The target was L-rhamnose mutarotase from Eubacteriales.

Target sequence: MRIGRVVKVKADMKERYKQLHAKPWAEVTKAIHDCNIKNFSIYLKGELLFSYFEYIGDNYAQDMKALDELTKDWLKETDQCQEPVEGALEGELWSVMEEVFYQE

Starting antibody Fv, with heavy chain (HC) and light chain (LC) each numbered sequentially: VH: EVQLLESGGGLVQPGGSLRLSCAASGFTFKKNIMTWVRQAPGKGLEWVSSINNNGSRTYYADSVKGRFTISRDNSKNTLYLQMNSLRAEDTAVYYCAKEPSLRLLLIGEPLWGRGTLVTVSS VL: DIQMTQSPSSLSASVGDRVTITCRASQSPYGTLNWYQQKPGKAPKLLIYAADTLQSGVPSRFSGSGSGTDFTLTISSLQPEDFATYYCQQAFIYTSTFGQGTKLEIK

Structure prediction before any mutation:
Amino acid sequence: MRIGRVVKVKADMKERYKQLHAKPWAEVTKAIHDCNIKNFSIYLKGELLFSYFEYIGDNYAQDMKALDELTKDWLKETDQCQEPVEGALEGELWSVMEEVFYQE
Amino acid sequence: EVQLLESGGGLVQPGGSLRLSCAASGFTFKKNIMTWVRQAPGKGLEWVSSINNNGSRTYYADSVKGRFTISRDNSKNTLYLQMNSLRAEDTAVYYCAKEPSLRLLLIGEPLWGRGTLVTVSS
Amino acid sequence: DIQMTQSPSSLSASVGDRVTITCRASQSPYGTLNWYQQKPGKAPKLLIYAADTLQSGVPSRFSGSGSGTDFTLTISSLQPEDFATYYCQQAFIYTSTFGQGTKLEIK
Repeated sequence: MRIGRVVKVKADMKERYKQLHAKPWAEVTKAIHDCNIKNFSIYLKGELLFSYFEYIGDNYAQDMKALDELTKDWLKETDQCQEPVEGALEGELWSVMEEVFYQE
Repeated sequence: EVQLLESGGGLVQPGGSLRLSCAASGFTFKKNIMTWVRQAPGKGLEWVSSINNNGSRTYYADSVKGRFTISRDNSKNTLYLQMNSLRAEDTAVYYCAKEPSLRLLLIGEPLWGRGTLVTVSS
Repeated sequence: DIQMTQSPSSLSASVGDRVTITCRASQSPYGTLNWYQQKPGKAPKLLIYAADTLQSGVPSRFSGSGSGTDFTLTISSLQPEDFATYYCQQAFIYTSTFGQGTKLEIK
């Protein structure tokens, strides 16, 4: 399952966000792998962050709960750099994007 | 208090049209996905249509595609369902529902209205 | 669309019984599977979301399980108020489908 998401990076936190992701914490990279996530990448253009990952498990809801708990301290750091895009749903930080094209 | 109140149901002939409304209160309507679900007398639940928070994306069950139009007015906190070319099989109680903010993964607690009855009969 | 097939379509049981209702999806909804209870003349009430998460205010005798395409609602000890119709629902991405329902009746 392929997931594309978008969020805004706060203008004064852009460099902090890049610093964090240049040397991600070892427990975060382990948690991502253990929760059946592959090919995880994040792209910056202007004030927008685009993330892409592939989920290879069979219970996405449970694996995402486990990931949130395992990475809660990391998310505390990255959430400070991010804000919802215009048109985000209530309570949503990362907005899930519609896939409009895919080729193996 | 979160409330959804449907209106506009009634008796209509086959081929006729009807517009349902759903008045929302107690939550930030414009930040939520809204849904119509129907239930024919003595039958199960059927998802009809959903609309995203700003109205730019609409989705329909195959049974109603091309005949029904979902819309919203965020300034009036109101959801609509325009029903055209009505058929006997469209006879049902129509429920308005609020979907949770985490669309992809989870439905949290949806709020349901009390429903409004649409009867399509000659 | 993902098709949802419930089993059984009806069930008779006594107060105190353990009841199991199953739901099969035509393709995986990746755990985005909900269970609803509906009584005559009432709107449906959410019991379980995300396959196994109990909704706030729902009694702990209700539980959900399953993964892939096969999901189960269990009532560990039936109470008089549990006689109702039960629906599974998938709402994975933009569309949704319900199972046909399971009517649970008193024996």

All structures and binding outcomes described here were predicted, and none was measured.

Given HC R103L, the model expected improved binding. Arg103, in CDR-H3, had made no stable contact with the target, whereas Leu103 rested against target Tyr60. A nonpolar side chain probably suited this aromatic surface better than a charged one. The mutant became the current lead.

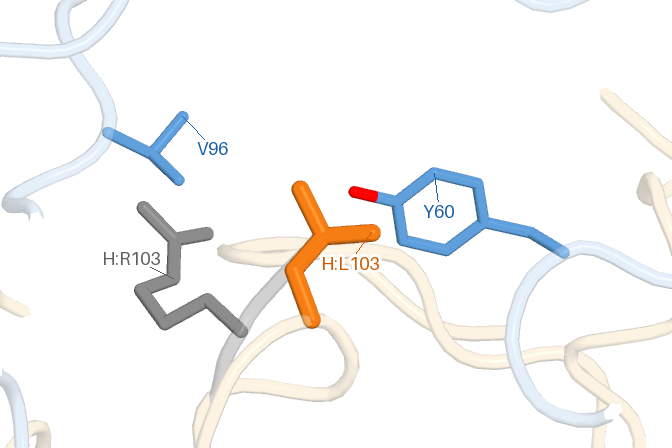
HC R103L near target Tyr60 and Val96, with the old binder overlaid on the new pose (old side chain gray, new orange, target residues blue). Here and below, any dashes link polar atoms that lie close in one sampled model; some don't hold up in repeat predictions, and the text doesn't count them.

The HC K31Q/R57Y mutant was predicted to bind less well and was dropped. In CDR-H1, Gln31 preserved the backbone hydrogen bond and packing that Lys31 had made with target Glu90. In CDR-H2, Tyr57 still lay against target Glu98 but lacked the salt bridge of Arg57. Both substitutions removed positive charge near a glutamate, but their effects could not be separated.

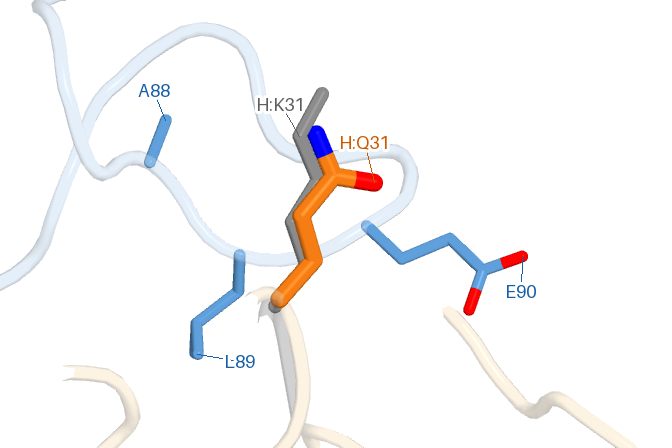
HC K31Q with target Ala88, Leu89 and Glu90.

When the binder took on HC N32E, predicted binding was about the same. Asn32 in CDR-H1 had hydrogen-bonded to target Glu90, while Glu32 only grazed that residue and Leu89. HC Lys31 gained a salt bridge to Glu90, possibly offsetting the lost bond. The current lead was retained.

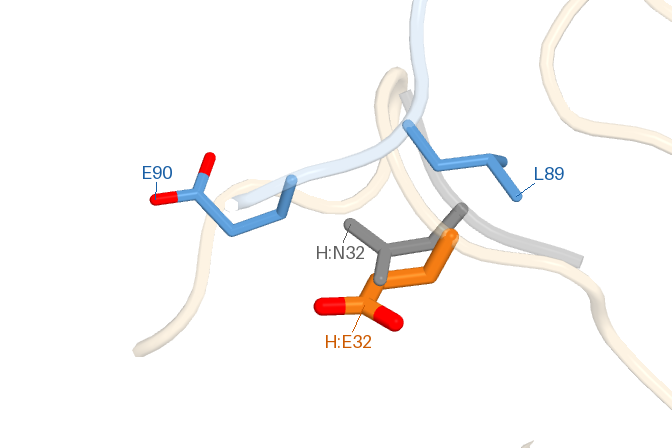
HC N32E with target Leu89 and Glu90.

Given HC R57S, the model expected essentially unaltered binding. The short serine scarcely reached target Glu98, giving up both the packing and the salt bridge of Arg57. That ion pair therefore seemed dispensable, and its loss alone was unlikely to explain the K31Q/R57Y result. The substitution was not adopted at this stage.

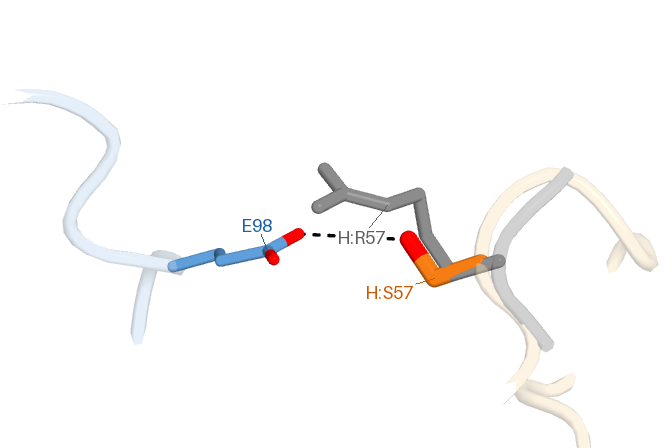
HC R57S with target Glu98.

The mutant combining HC L104M and LC G31D was a weaker predicted binder and was discarded. HC Leu104 had only brushed target Glu92 in the current lead, whereas Met104 contacted Leu89 and Val96. In CDR-L1, Gly31 had shared a backbone hydrogen bond with target Asp58; Asp31 instead lay along Asn59, Tyr60 and Ala61 and bonded to the backbone from Tyr60 to Gln62. The backbone bond to target Tyr60 was lost by LC Tyr30, while HC Leu103 gained one. Disturbed backbone pairing may have outweighed the added contacts, although neither substitution was isolated.

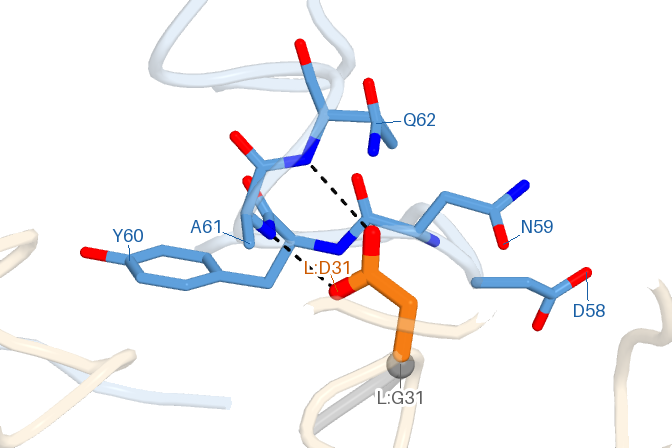
LC G31D with target Asp58 through Gln62.

Introducing LC D52S produced no appreciable change in modelled binding. Asp52 in CDR-L2 had only marginal contact with target Asn59 and Gln62 in the current lead, and Ser52 hydrogen-bonded to Gln62. The hydroxyl suited this amide but brought no evident advantage, and the current lead stood.

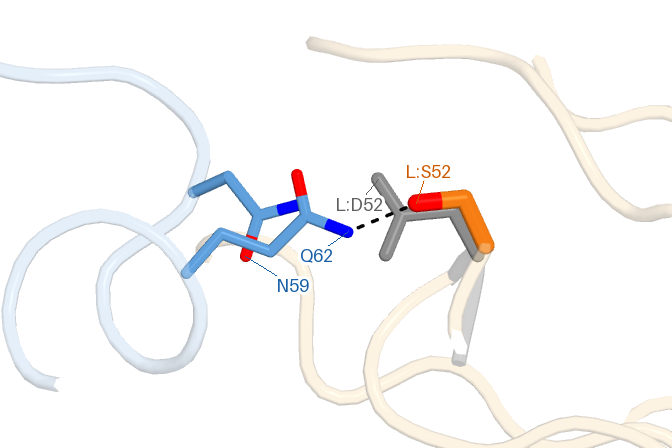
LC D52S with target Asn59 and Gln62.

With HC N32D and L106F, the model expected diminished binding. Asp32 lost the hydrogen bond from Asn32 to target Glu90 and placed like charges close together. In CDR-H3, Phe106 leaned on target Gly91, where Leu106 had lacked a persistent contact, and HC Leu104 reached target Leu89. Since glutamate had been tolerated at position 32, charge alone was an incomplete explanation. Neither substitution was kept.

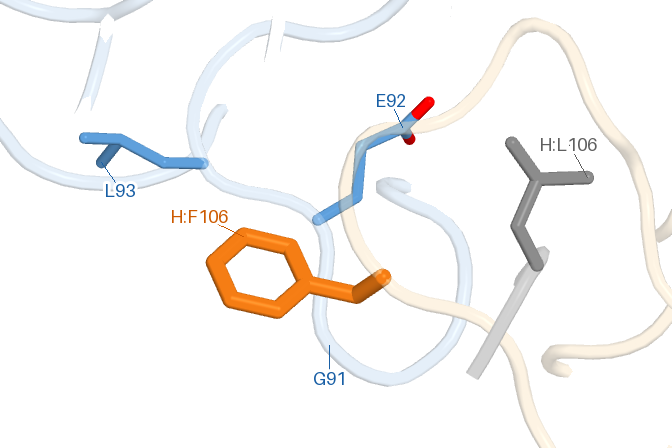
HC L106F near target Gly91, Glu92 and Leu93, with the old binder overlaid on the new pose.

The LC F92E mutant was predicted to bind better and became the current lead. Phe92 in CDR-L3 had only skimmed target Met1, Glu92 formed no stable target contact, and HC Leu103 lost its contact with target Tyr60. These changes did not explain the gain, though they suggested that the aromatic ring had contributed little.

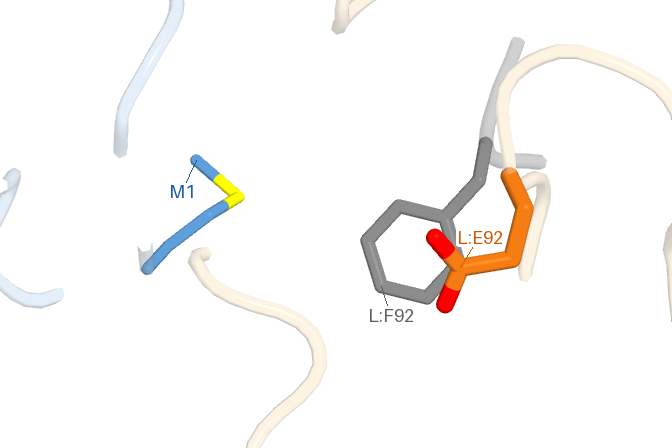
LC F92E with target Met1.

When the binder took on HC L103Y, the result was a loss of predicted binding. Tyr103 contacted target Met1, as Leu103 did in the current lead. HC Tyr59 gained a hydrogen bond to target Glu98 and LC Asp52 settled against Gln62, but HC Leu105 lost target Tyr60 and HC Leu106 lost Leu89. The bulkier ring may have displaced its neighbours in CDR-H3. Leucine was retained.

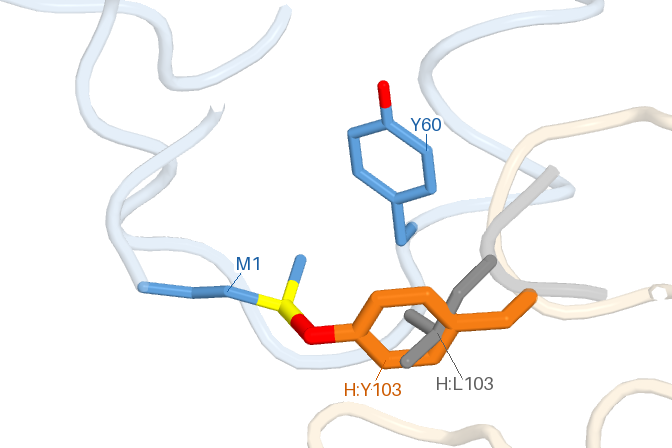
HC L103Y with target Met1 and Tyr60.

Given HC L104E, the model expected greatly diminished binding. Leu104 had rested on target Val96, and with glutamate the complex could not be placed reliably, so no new contacts could be assigned. A carboxylate was probably ill suited to a nonpolar patch bordered by target Glu90 and Glu92. The mutant was rejected.

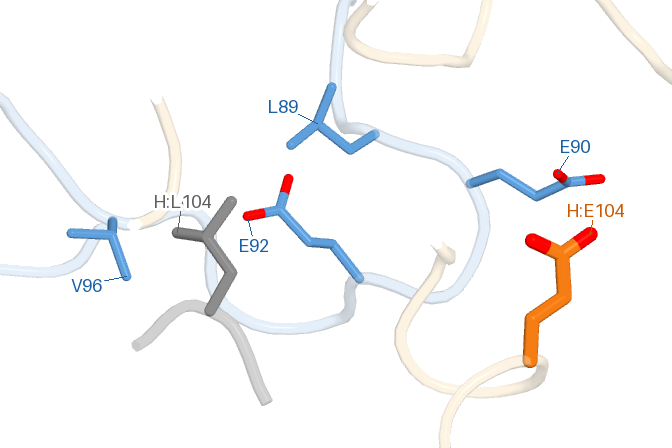
HC L104E overlaid on the earlier design's pose, with target Leu89, Glu90, Glu92 and Val96.

The HC L102N mutant was set aside as a poorer predicted binder. Leu102 had only lightly touched target Tyr60 and Ala61, and Asn102 made no lasting contact. The pose shifted: HC Lys31 reached target Leu89, but HC Leu105 lost Tyr60, Ala61 and Met64. Leu102 may thus have helped to position CDR-H3 despite its minor direct role.

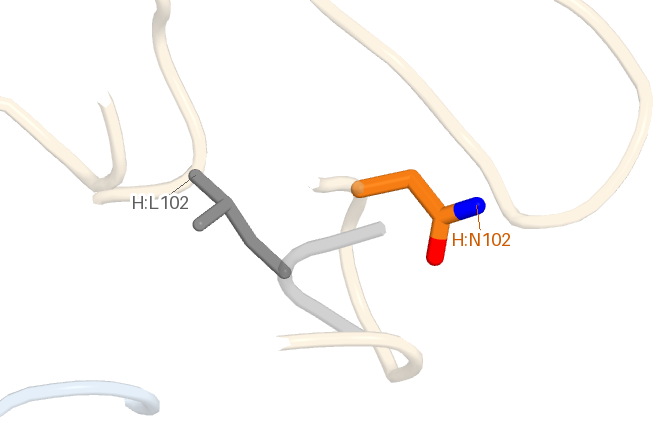
HC L102N, with no target residue close enough to be drawn.

Introducing HC L103F lowered predicted binding. Phe103 extended the Met1 contact of Leu103 to target Ile3, Tyr60 and Val96. However, HC Leu104 lost Val96, Leu105 lost Tyr60 and Leu106 lost Leu89. As with tyrosine, the ring appeared to be accommodated at the expense of the adjacent leucines, and it was not carried forward.

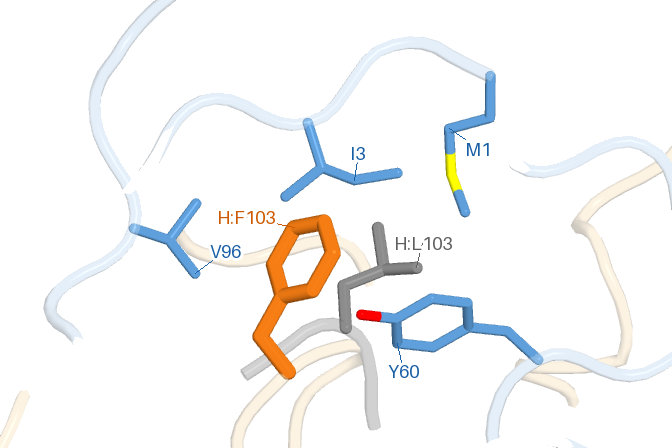
HC L103F with target Met1, Ile3, Tyr60 and Val96.

With HC L105Y, the model expected weaker binding. Leu105 had nestled against Tyr60, Ala61 and Met64 of a target helix; Tyr105 kept Ala61 and Met64 but exchanged Tyr60 for Lys65. HC Leu103 regained target Tyr60, while LC Tyr30 lost its hydrogen bond to the target Met1 backbone. The larger side chain seemed a poorer fit to the helix, and the current lead was unchanged.

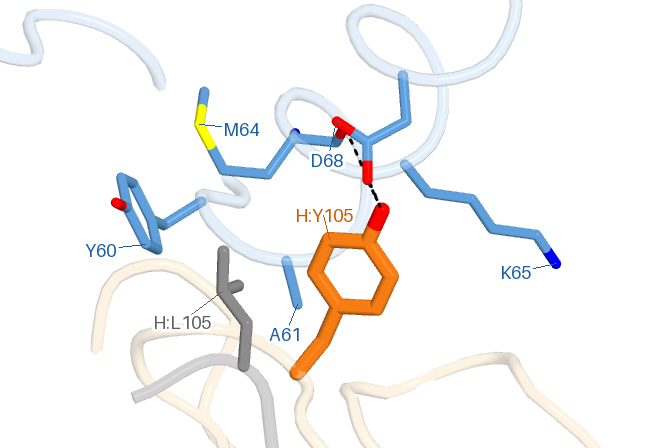
HC L105Y with target Tyr60, Ala61, Met64, Lys65 and Asp68.

The HC L102I/L104F mutant was computed to bind worse and was dropped. Ile102, like leucine, only grazed target Tyr60 and Ala61. Phe104 added target Leu89 to the Val96 contact of Leu104, and HC Leu103 reached Tyr60. The contacts did not account for the decline, which could have come from either substitution.

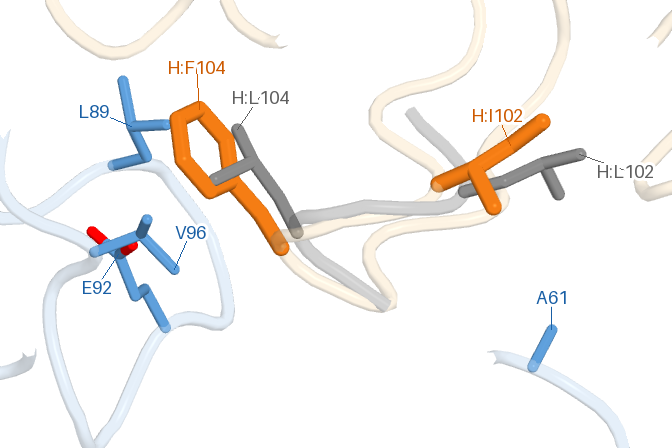
HC L104F and L102I with target Ala61, Leu89, Glu92 and Val96.

When the binder took on HC L103N and L105P, the result was a large loss of predicted binding. Asn103 left target Met1 to lie against Glu92 and Val96, hydrogen-bonding to Glu92, while Pro105 retained none of the helix contacts of Leu105. HC Leu104 lost target Val96, and Leu106 lost Leu89 and Gly91. HC Tyr59 gained packing and a hydrogen bond with target Glu98, but these apparently could not replace the nonpolar contacts of CDR-H3. Both substitutions were discarded.

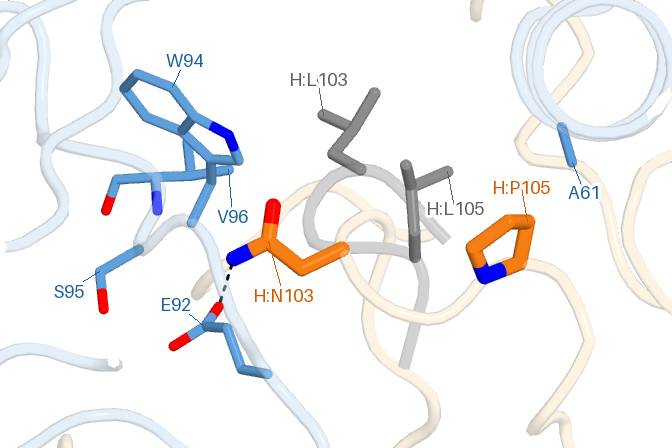
HC L103N and L105P near target Ala61, Glu92, Trp94, Ser95 and Val96, with the old binder overlaid on the new pose.

Given HC R57S with LC D52S, the model expected improved binding, and the mutant became the current lead. Ser57 again gave up the salt bridge and packing with target Glu98, which now accepted a hydrogen bond from HC Tyr59. LC Ser52 hydrogen-bonded to target Gln62, as Asp52 had in the preceding lead, and HC Leu103 recovered target Tyr60. Each substitution had been neutral alone, before LC F92E was present, so the gain could have reflected their combination or the changed background.

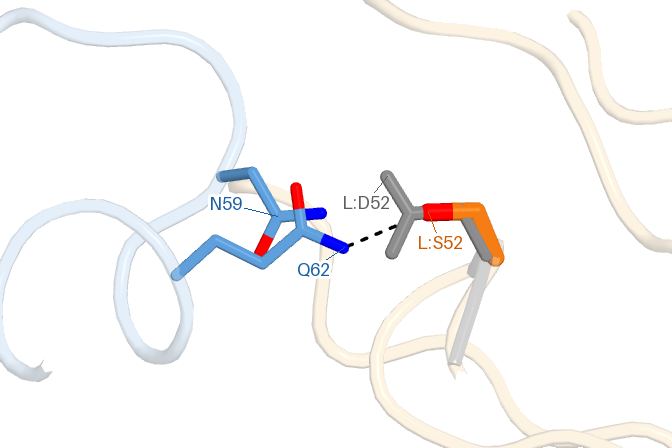
LC D52S with target Asn59 and Gln62.

The HC L103Y mutant of this lead was predicted to bind less well and was not kept. Leu103 had spanned target Met1 and Tyr60, whereas Tyr103 contacted only Met1. Leucine again appeared the better fit for this space.

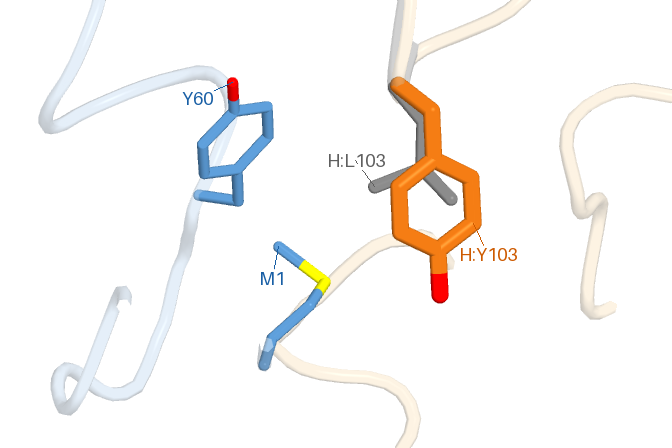
HC L103Y with target Met1 and Tyr60.

The best design overall carried HC R57S and R103L with LC D52S and F92E. It was predicted to bind far better than the starting antibody, with a confidently modelled interface.

Final sequence: VH: EVQLLESGGGLVQPGGSLRLSCAASGFTFKKNIMTWVRQAPGKGLEWVSSINNNGSSTYYADSVKGRFTISRDNSKNTLYLQMNSLRAEDTAVYYCAKEPSLLLLLIGEPLWGRGTLVTVSS VL: DIQMTQSPSSLSASVGDRVTITCRASQSPYGTLNWYQQKPGKAPKLLIYAASTLQSGVPSRFSGSGSGTDFTLTISSLQPEDFATYYCQQAEIYTSTFGQGTKLEIK

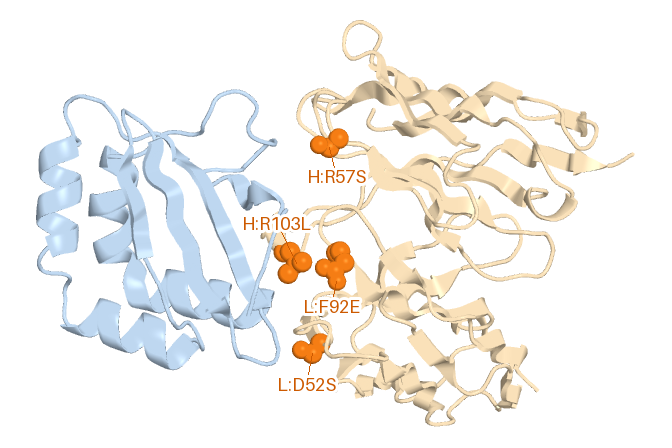
The final complex, with the target pale blue, the binder pale orange and the side chains that differ from the start as orange spheres.

Against this target, the predictions favored a run of leucines in CDR-H3. HC Leu103 covered target Met1 and Tyr60, Leu104 met Val96, Leu105 lay along Tyr60, Ala61 and Met64, and Leu106 reached Leu89 and Gly91, with Leu102 apparently supporting the loop. Aromatic rings at 103 or 105, asparagine at 102 and especially glutamate at 104 were disfavored, even where a ring added contacts.

Polar contacts surrounded this core. HC Thr28, Lys31 and Asn32 hydrogen-bonded to target Glu90, while HC Ile33 and Asn53 flanked Leu89. LC Tyr30 lay against target Met1 and Tyr55, and it and LC Gly31 paired with the target backbone at Tyr60 and Asp58, respectively. Hydroxyl groups served at the edges, with HC Tyr59 bonding to target Glu98 and LC Ser52 and Thr53 to Gln62. Neither a salt bridge from HC position 57 nor an aromatic ring at LC position 92 was needed. The predictions favored preserving the backbone pairing and the leucine core, and avoiding extra bulk or charge within that core.